# Side-chain swaps in a minibinder for a peptidase S24-like protein

The target is a peptidase S24-like protein from Bacilli, possibly a single domain of it, and the binder is a 73-residue miniprotein. All structures and binding changes here come from computational prediction, not from experiment.

Target sequence: MELSKYVGSKIRELRESRGMDQDTLASKLKTTRVTISRYETGARKANQDVLFQLADIFKVSINYFFPTPQNLIPVTKTIKIPLLGTIACGDPILAEENIESYVDEPTEDLPSGKLFYLKAKGNSMKPTIPNGSKVLIRLQSDVEDSEIAAVLMTEDNEATLKRIKRVNGTMFLMPENPDFDPIIADKNNPARILGKAIRYTSDL

Starting binder: GDAELQRRLRRTAESVFRQLPPGWVVTLIIENPKGEHWRLPVKSAQEMFESALQAKRMGNKVKVIVKDAREIN

In silico complex, binder last:
Amino acid sequence: MELSKYVGSKIRELRESRGMDQDTLASKLKTTRVTISRYETGARKANQDVLFQLADIFKVSINYFFPTPQNLIPVTKTIKIPLLGTIACGDPILAEENIESYVDEPTEDLPSGKLFYLKAKGNSMKPTIPNGSKVLIRLQSDVEDSEIAAVLMTEDNEATLKRIKRVNGTMFLMPENPDFDPIIADKNNPARILGKAIRYTSDL
Amino acid sequence: GDAELQRRLRRTAESVFRQLPPGWVVTLIIENPKGEHWRLPVKSAQEMFESALQAKRMGNKVKVIVKDAREIN
């Protein structure tokens, strides 16, 4: 069903359930009966302000107008996952002084283990992981070849995201963006794996 | 304004799906003003755009999660 028609049908359903005619609702919404009719048929999209006013008029949650399709799954439980900021202490990496804030995360489909977030900075993982994304990391000391890892560059305690590639025992920290150069993880660029990137999250 | 929101959401949705690695999936997390949350899997940029736009128009906070489906427990 087209979303505007679904929303319109819910408006009509609610109005009729309260025994209210379109003229009365138009008066309460400070508009015309024709406009109400167009909202109800989906010929005119009810915007955010209109839906908030309707929710207030009818004393219902704004969610009444939001579809609950078969694939819309309620999230009933969240947990707080630490987001690391400036790293003051490289070990333990989850030390309080390294934690900038916490992210409320739905518990469904979370991997097992100790989890933390890093914010992707810059474009080295573009296009795979956009700048500004929050990336969920499972704390672990190693990752497989071709996996994306959170890596601590230990000379300056800089956490970064790179794809891991090993060639003849040498570990390369590979950017996803070809404009950036790989880093050889060795005594000239000492690095430690913090964990495996599992997913990324962006606010819309 | 609304036109700016539409442009931003469309650009973001197109970028997410254009860059989506094989085996990775996209889910919206929608939070209403009362703090209740919903998950909405989306299979295309158009579906993501439409769903996020409507949710934002209704006053919800929306996050997108892009994850490797192979890491689901």

In the starting design, strand 3 pairs with the target's C-terminal stretch, making backbone hydrogen bonds to target Y200, S202 and L204. Strand 2 runs along target residues N71 to V75, and helix 2 rests against target F66 and L204. In the binder's tail, E71 forms salt bridges with target R138 and K196.

Each design below is built from the working design, the best so far, and compared with it.

## I30M/E71D/N73Q

Binder I30, in strand 1, leans on target F66. In the tail, E71 pairs with target R138 and K196, and N73 grazes target L110. What does I30M/E71D/N73Q do?

Result: The swaps are predicted to be tolerated, and the working design stays. The shorter D71 keeps the salt bridges, while M30 has no stable contact and Q73 remains peripheral. Binder N32 gains a hydrogen bond to target N63.

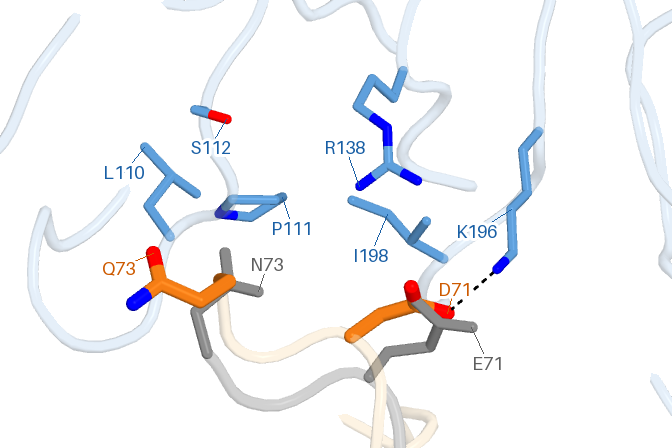
E71D and N73Q near target L110, R138, K196 and I198, with old side chains gray, new ones orange and target residues blue. Only one of the repeated predictions is pictured each time, with dashes for its possible hydrogen bonds; the discussion ignores those that don't recur across predictions.

## L28K

Binder L28, in strand 1, only brushes target L204. What happens when L28K puts a charge there?

Result: Predicted affinity holds about level, and the swap is not kept. The binder shifts, K28 grazes target D49, and contacts from binder M58 to target I62 and binder V64 to target L204 disappear. Neither residue at position 28 seems to contribute much directly.

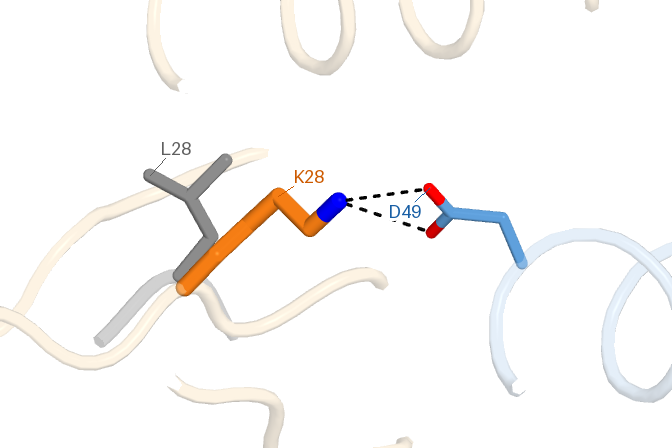
L28K near target D49, with the old binder laid onto the new pose.

## K63L

In strand 3, binder K63 lies against target T201 and D203. How does the uncharged K63L compare?

Result: It performs about equally in silico, so lysine stays. Leucine retains only the D203 contact, suggesting that the positive charge is dispensable.

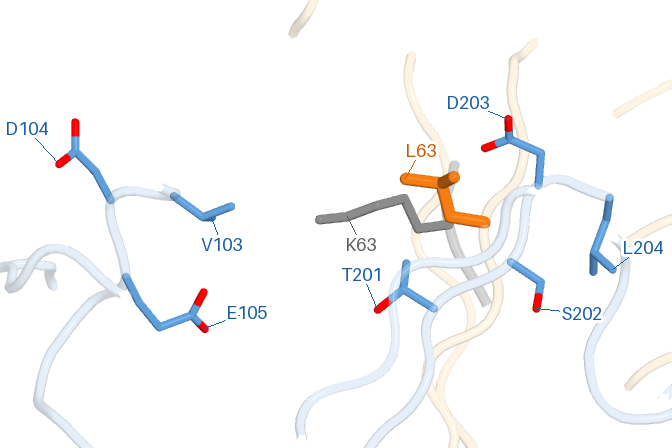
K63L with target T201, S202, D203 and L204.

## R39L

Binder R39, in strand 2, makes a backbone hydrogen bond with target I73, contacts I73 and V75, and forms a salt bridge with D109. What comes of R39L?

Result: Predicted affinity rises sharply, and this becomes the working design. L39 gives up the salt bridge, keeps the backbone bond and sits against target V75 and E108. Binder P41 now meets target I73. A compact nonpolar side chain probably suits this hydrophobic stretch better than a long, charged one.

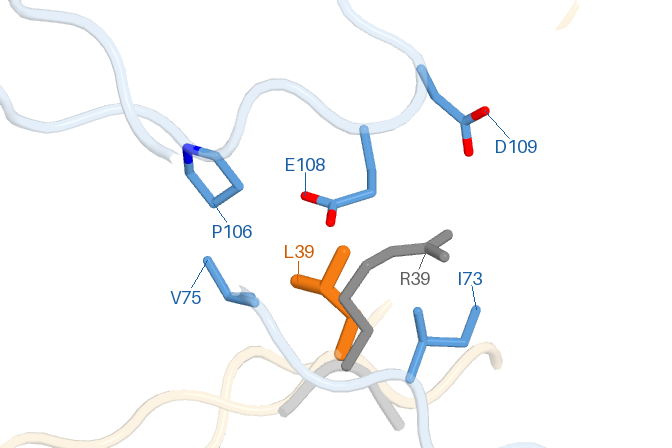
R39L among target I73, V75, E108 and D109.

## I65M

Binder I65, in strand 3, rests on target R199. Does I65M make a difference?

Result: The swap is predicted to boost binding and is carried forward. M65 touches the same arginine, and binder Q54 gains a hydrogen bond to the backbone of target P67. Flexible, unbranched methionine may fit better along the arginine's hydrocarbon stem.

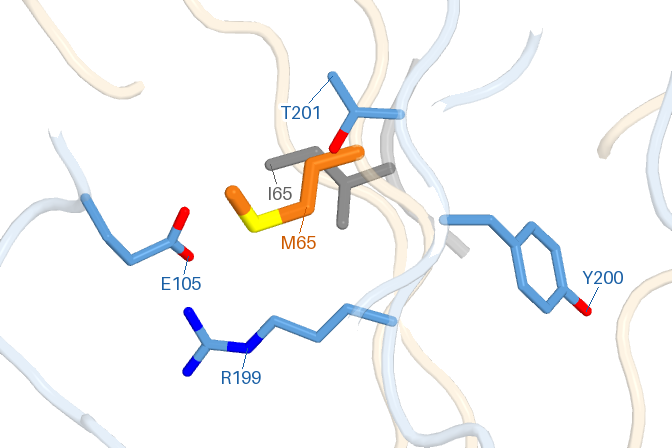
I65M beside target E105, R199, Y200 and T201.

## P41R/M65I/E71R

Binder P41 contacts target I73, M65 contacts target R199, and E71 pairs with target R138 and K196. How does P41R/M65I/E71R fare?

Result: It is expected to be a much weaker binder and is dropped. Neither new arginine finds a lasting partner, though I65 still meets R199. Placing a positive charge by the target's basic patch is a likely cost, but the design also loses the proline contact and undoes I65M, so the blame cannot be divided.

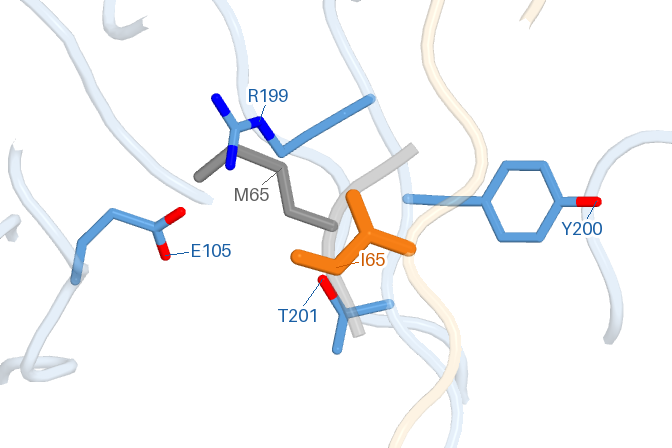
M65I beside target E105, R199, Y200 and T201.

## P21W

Binder P21 sits in a loop, just within reach of target Y200. What does the much larger side chain of P21W do?

Result: Predicted binding is essentially unchanged, and the swap is left behind. W21 spreads over target T128, I129, I148 and Y200, while binder Q54 loses its hydrogen bond. A broader contact surface need not raise predicted affinity.

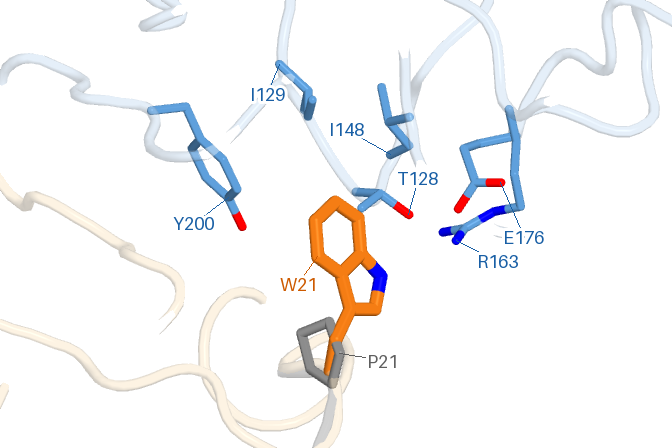
P21W with target T128, I129, I148 and Y200.

## L40I

Binder L40, in strand 2, nestles against target P69, N71 and L72. Does L40I, a change to its isomer, matter?

Result: The swap is predicted to be highly damaging, so leucine stays. I40 reaches only L72, and binder Q54 loses its hydrogen bond. Isoleucine branches closer to the backbone, which probably keeps it from filling the same space.

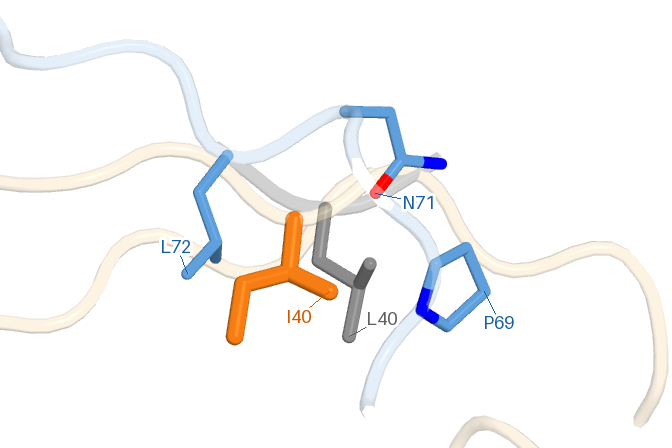
L40I against target P69, N71 and L72.

## D68W

Binder D68, in strand 3, makes a backbone hydrogen bond with target I198. What follows from D68W?

Result: Predicted affinity falls steeply, and aspartate is retained. The backbone bond survives, although binder L40 loses target P69 and binder Q54 loses its hydrogen bond. The local contacts do not explain so large a drop; added bulk or lost negative charge may be responsible.

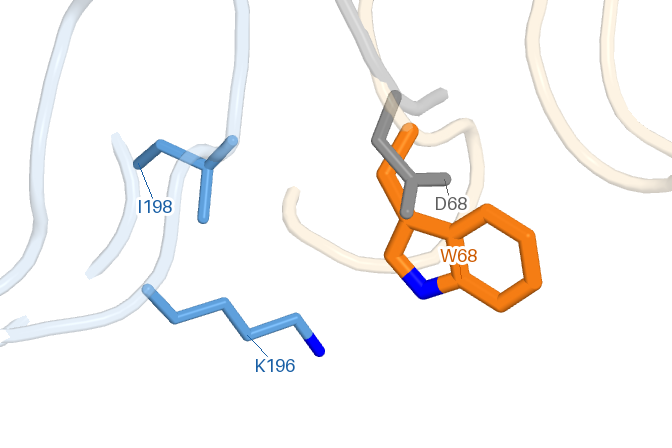
D68W near target K196 and I198.

## R8L/L40T/N73Y

Binder R8, in helix 1, skims target L204, and N73 skims target D109 and L110. Binder L40 fits against target P69, N71 and L72. What is the effect of R8L/L40T/N73Y?

Result: This design greatly underperforms in silico and is set aside. The binder shifts, T40 hardly reaches L72, and L8 and Y73 make no stable contact. Binder W38 and P41 also lose contacts. Given L40I, the small, polar threonine is the likeliest cause, though it is not tested alone.

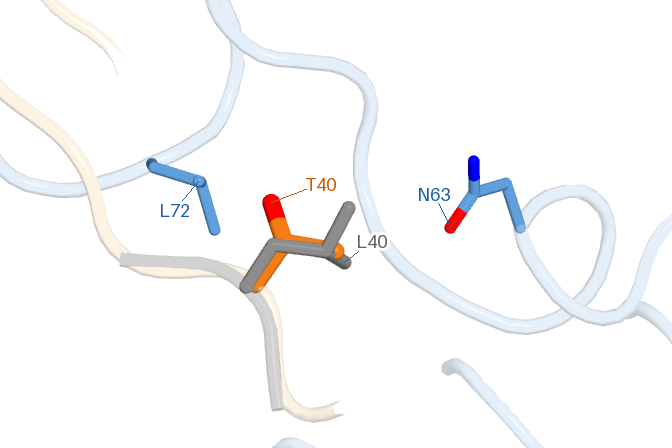
L40T near target N63 and L72, with the old binder laid onto the new pose.

## K63N/V64Q/E71D

Binder K63 touches target T201 and D203, near the like-charged K134. Binder V64 pairs backbones with target S202 and touches L204, while E71 holds the basic patch. Where does K63N/V64Q/E71D land?

Result: The set is predicted to diminish binding greatly and is not adopted. Yet N63 hydrogen-bonds to D203, and Q64 and D71 keep their predecessors' contacts, leaving no clear explanation. One possibility is the cost of partly burying glutamine's long polar side chain.

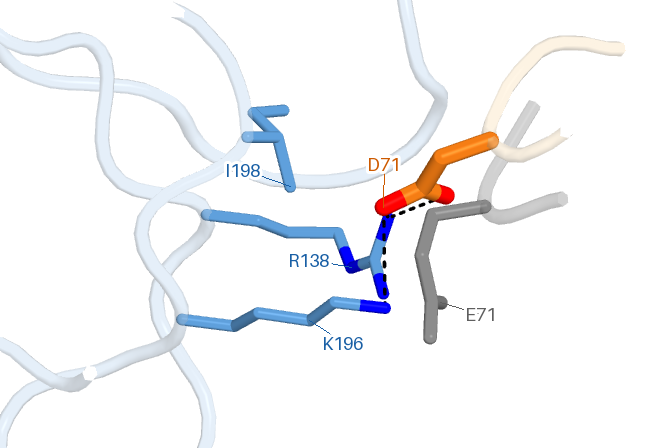
E71D with target R138, K196 and I198.

## P41A/Q54M/K67M

Binder P41 meets target I73, and Q54, in helix 2, bonds to the backbone of target P67. In strand 3, K67 forms a salt bridge with target D109 and lies against the like-charged R199. What does P41A/Q54M/K67M bring?

Result: A far weaker binder is expected, so the working design stands. A41 only grazes target N71, M54 moves to target L3 and S4, and M67 keeps R199 without the salt bridge. Losing the proline's packing may matter, but no swap is isolated.

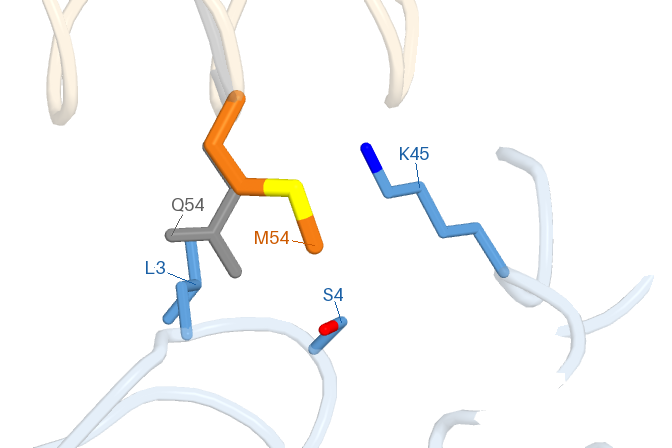
Q54M near target L3, S4 and K45, with the old binder laid onto the new pose.

## V64S

Binder V64 contacts target S202 and L204. How does V64S, with its small hydroxyl side chain, behave?

Result: The swap is predicted to be tolerated, with no clear gain, so valine stays. S64 preserves the backbone bond to S202 and the L204 contact. Backbone pairing may count for more here than a hydrophobic side chain.

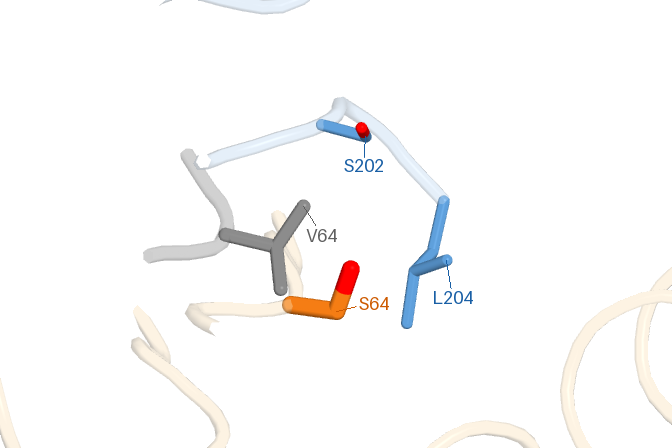
V64S beside target S202 and L204.

## L28N/M48G/E71L

Binder L28 brushes target L204, and M48, in helix 2, presses against it. Binder E71 engages target R138, K196 and I198. What happens with L28N/M48G/E71L?

Result: Predicted affinity falls a long way, and none of the swaps is kept. N28 still brushes L204, G48 loses it, and L71 touches I198 without the salt bridges. The missing charge may contribute, as may glycine's tendency to loosen a helix.

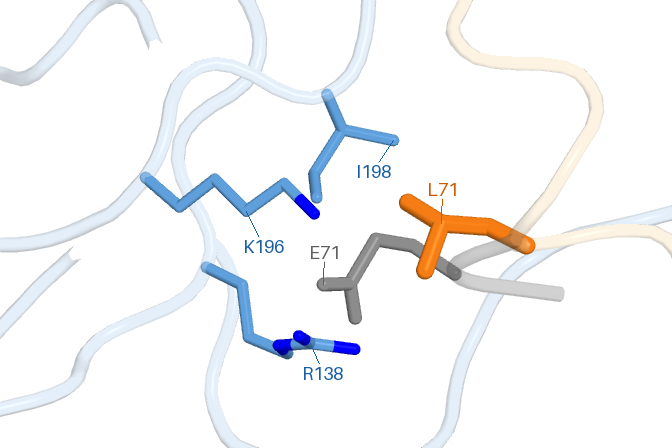
E71L with target R138, K196 and I198.

## L39R

Binder L39 bonds to the backbone of target I73 and leans on V75. What does L39R do now that M65 is present?

Result: The reversal is predicted to be severely damaging, and leucine remains. The binder shifts, R39 has no lasting contact, and binder H37 loses its backbone bond to target V75. This supports the idea that leucine helps seat strand 2.

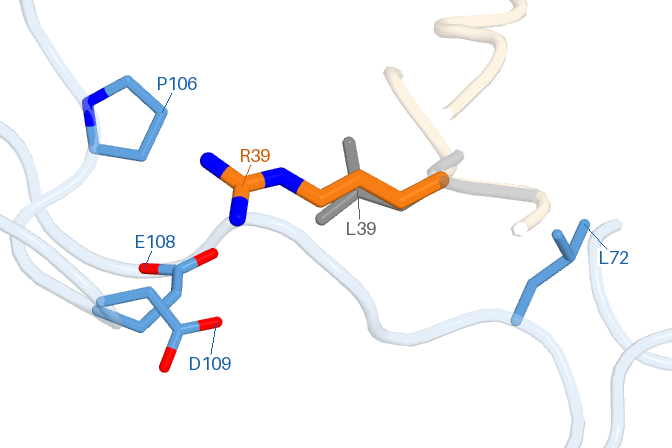
L39R near target L72, P106, E108 and D109, with the old binder laid onto the new pose.

## Q19N/P21I/K67T

Binder Q19, in helix 1, contacts target P127 and T128, and P21 grazes target Y200. Binder K67 pairs with target D109 but sits near the positive R199. How does Q19N/P21I/K67T compare?

Result: The combination is predicted to be advantageous and becomes the working design. N19 keeps P127, I21 takes up T128, and T67 trades the salt bridge for a hydrogen bond to R199. Binder W24 leaves target Y200 and gains A197 and R199. Relief of charge repulsion plausibly helps, though the credit belongs to the set.

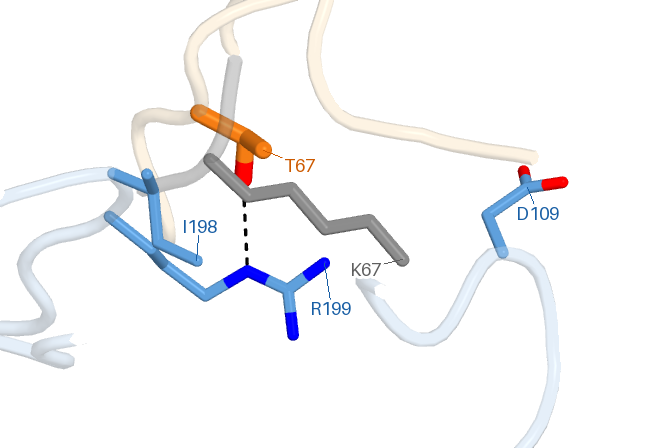
K67T among target D109, I198 and R199.

## I29L/H37M/W38F

Binder I29, in strand 1, has no stable target contact. In strand 2, H37 pairs backbones with target V75, and W38 covers target L72, I73 and P74. What does I29L/H37M/W38F change?

Result: Predicted affinity stays much the same, and so the working design is kept. L29 reaches target P106, M37 maintains the V75 pairing, and F38 still covers L72 and P74. Preserving the backbone bond and an aromatic ring may be enough.

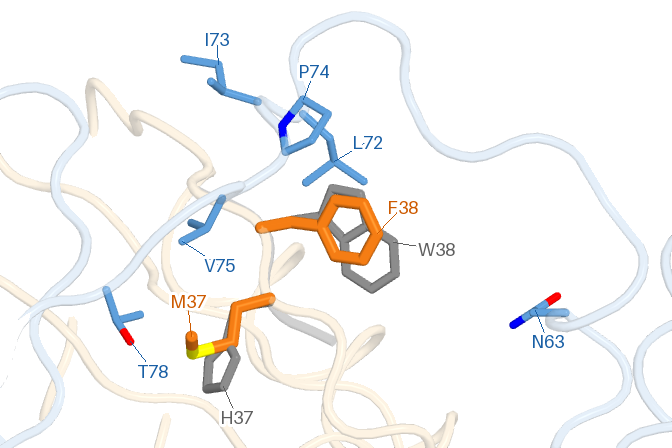
W38F and H37M along target L72, I73, P74 and V75.

## The best design

The top design carries Q19N/P21I/R39L/I65M/K67T and is expected to be a far stronger binder than the start, with a confidently predicted interface.

Final binder: GDAELQRRLRRTAESVFRNLIPGWVVTLIIENPKGEHWLLPVKSAQEMFESALQAKRMGNKVKVMVTDAREIN

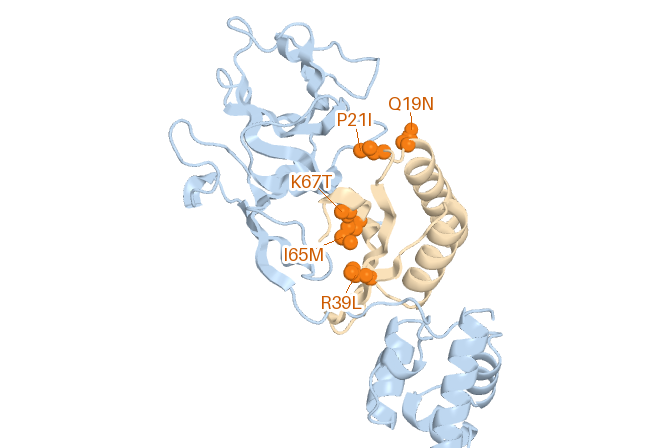
The final complex, with the target pale blue, the binder pale orange and side chains that differ from the start as orange spheres.

## What this target wants

The predictions favor a binder that pairs backbones along two stretches: strand 2 with target I73 and V75, and strand 3 with target I198 through L204. On strand 2, they favor leucine at binder positions 39 and 40, flanked in the best design by an aromatic residue at 38 and proline at 41. Arginine at 39 and isoleucine at 40 are the clearest things to avoid.

Around target R199, they favor methionine over isoleucine at binder position 65, and a neutral, hydrogen-bonding threonine at 67 in company with N19 and I21. Binder position 68 does much better as aspartate than as tryptophan. An acidic residue at 71 appears to suit target R138 and K196, although every design lacking it carries other swaps too.

There is more freedom at binder positions 28, 63 and 64, where lysine, leucine and serine, respectively, leave predicted binding about level. Threonine at 40, glycine at 48, glutamine at 64 and replacements for P41 appear only in combinations with far lower predicted affinity, so they call for caution.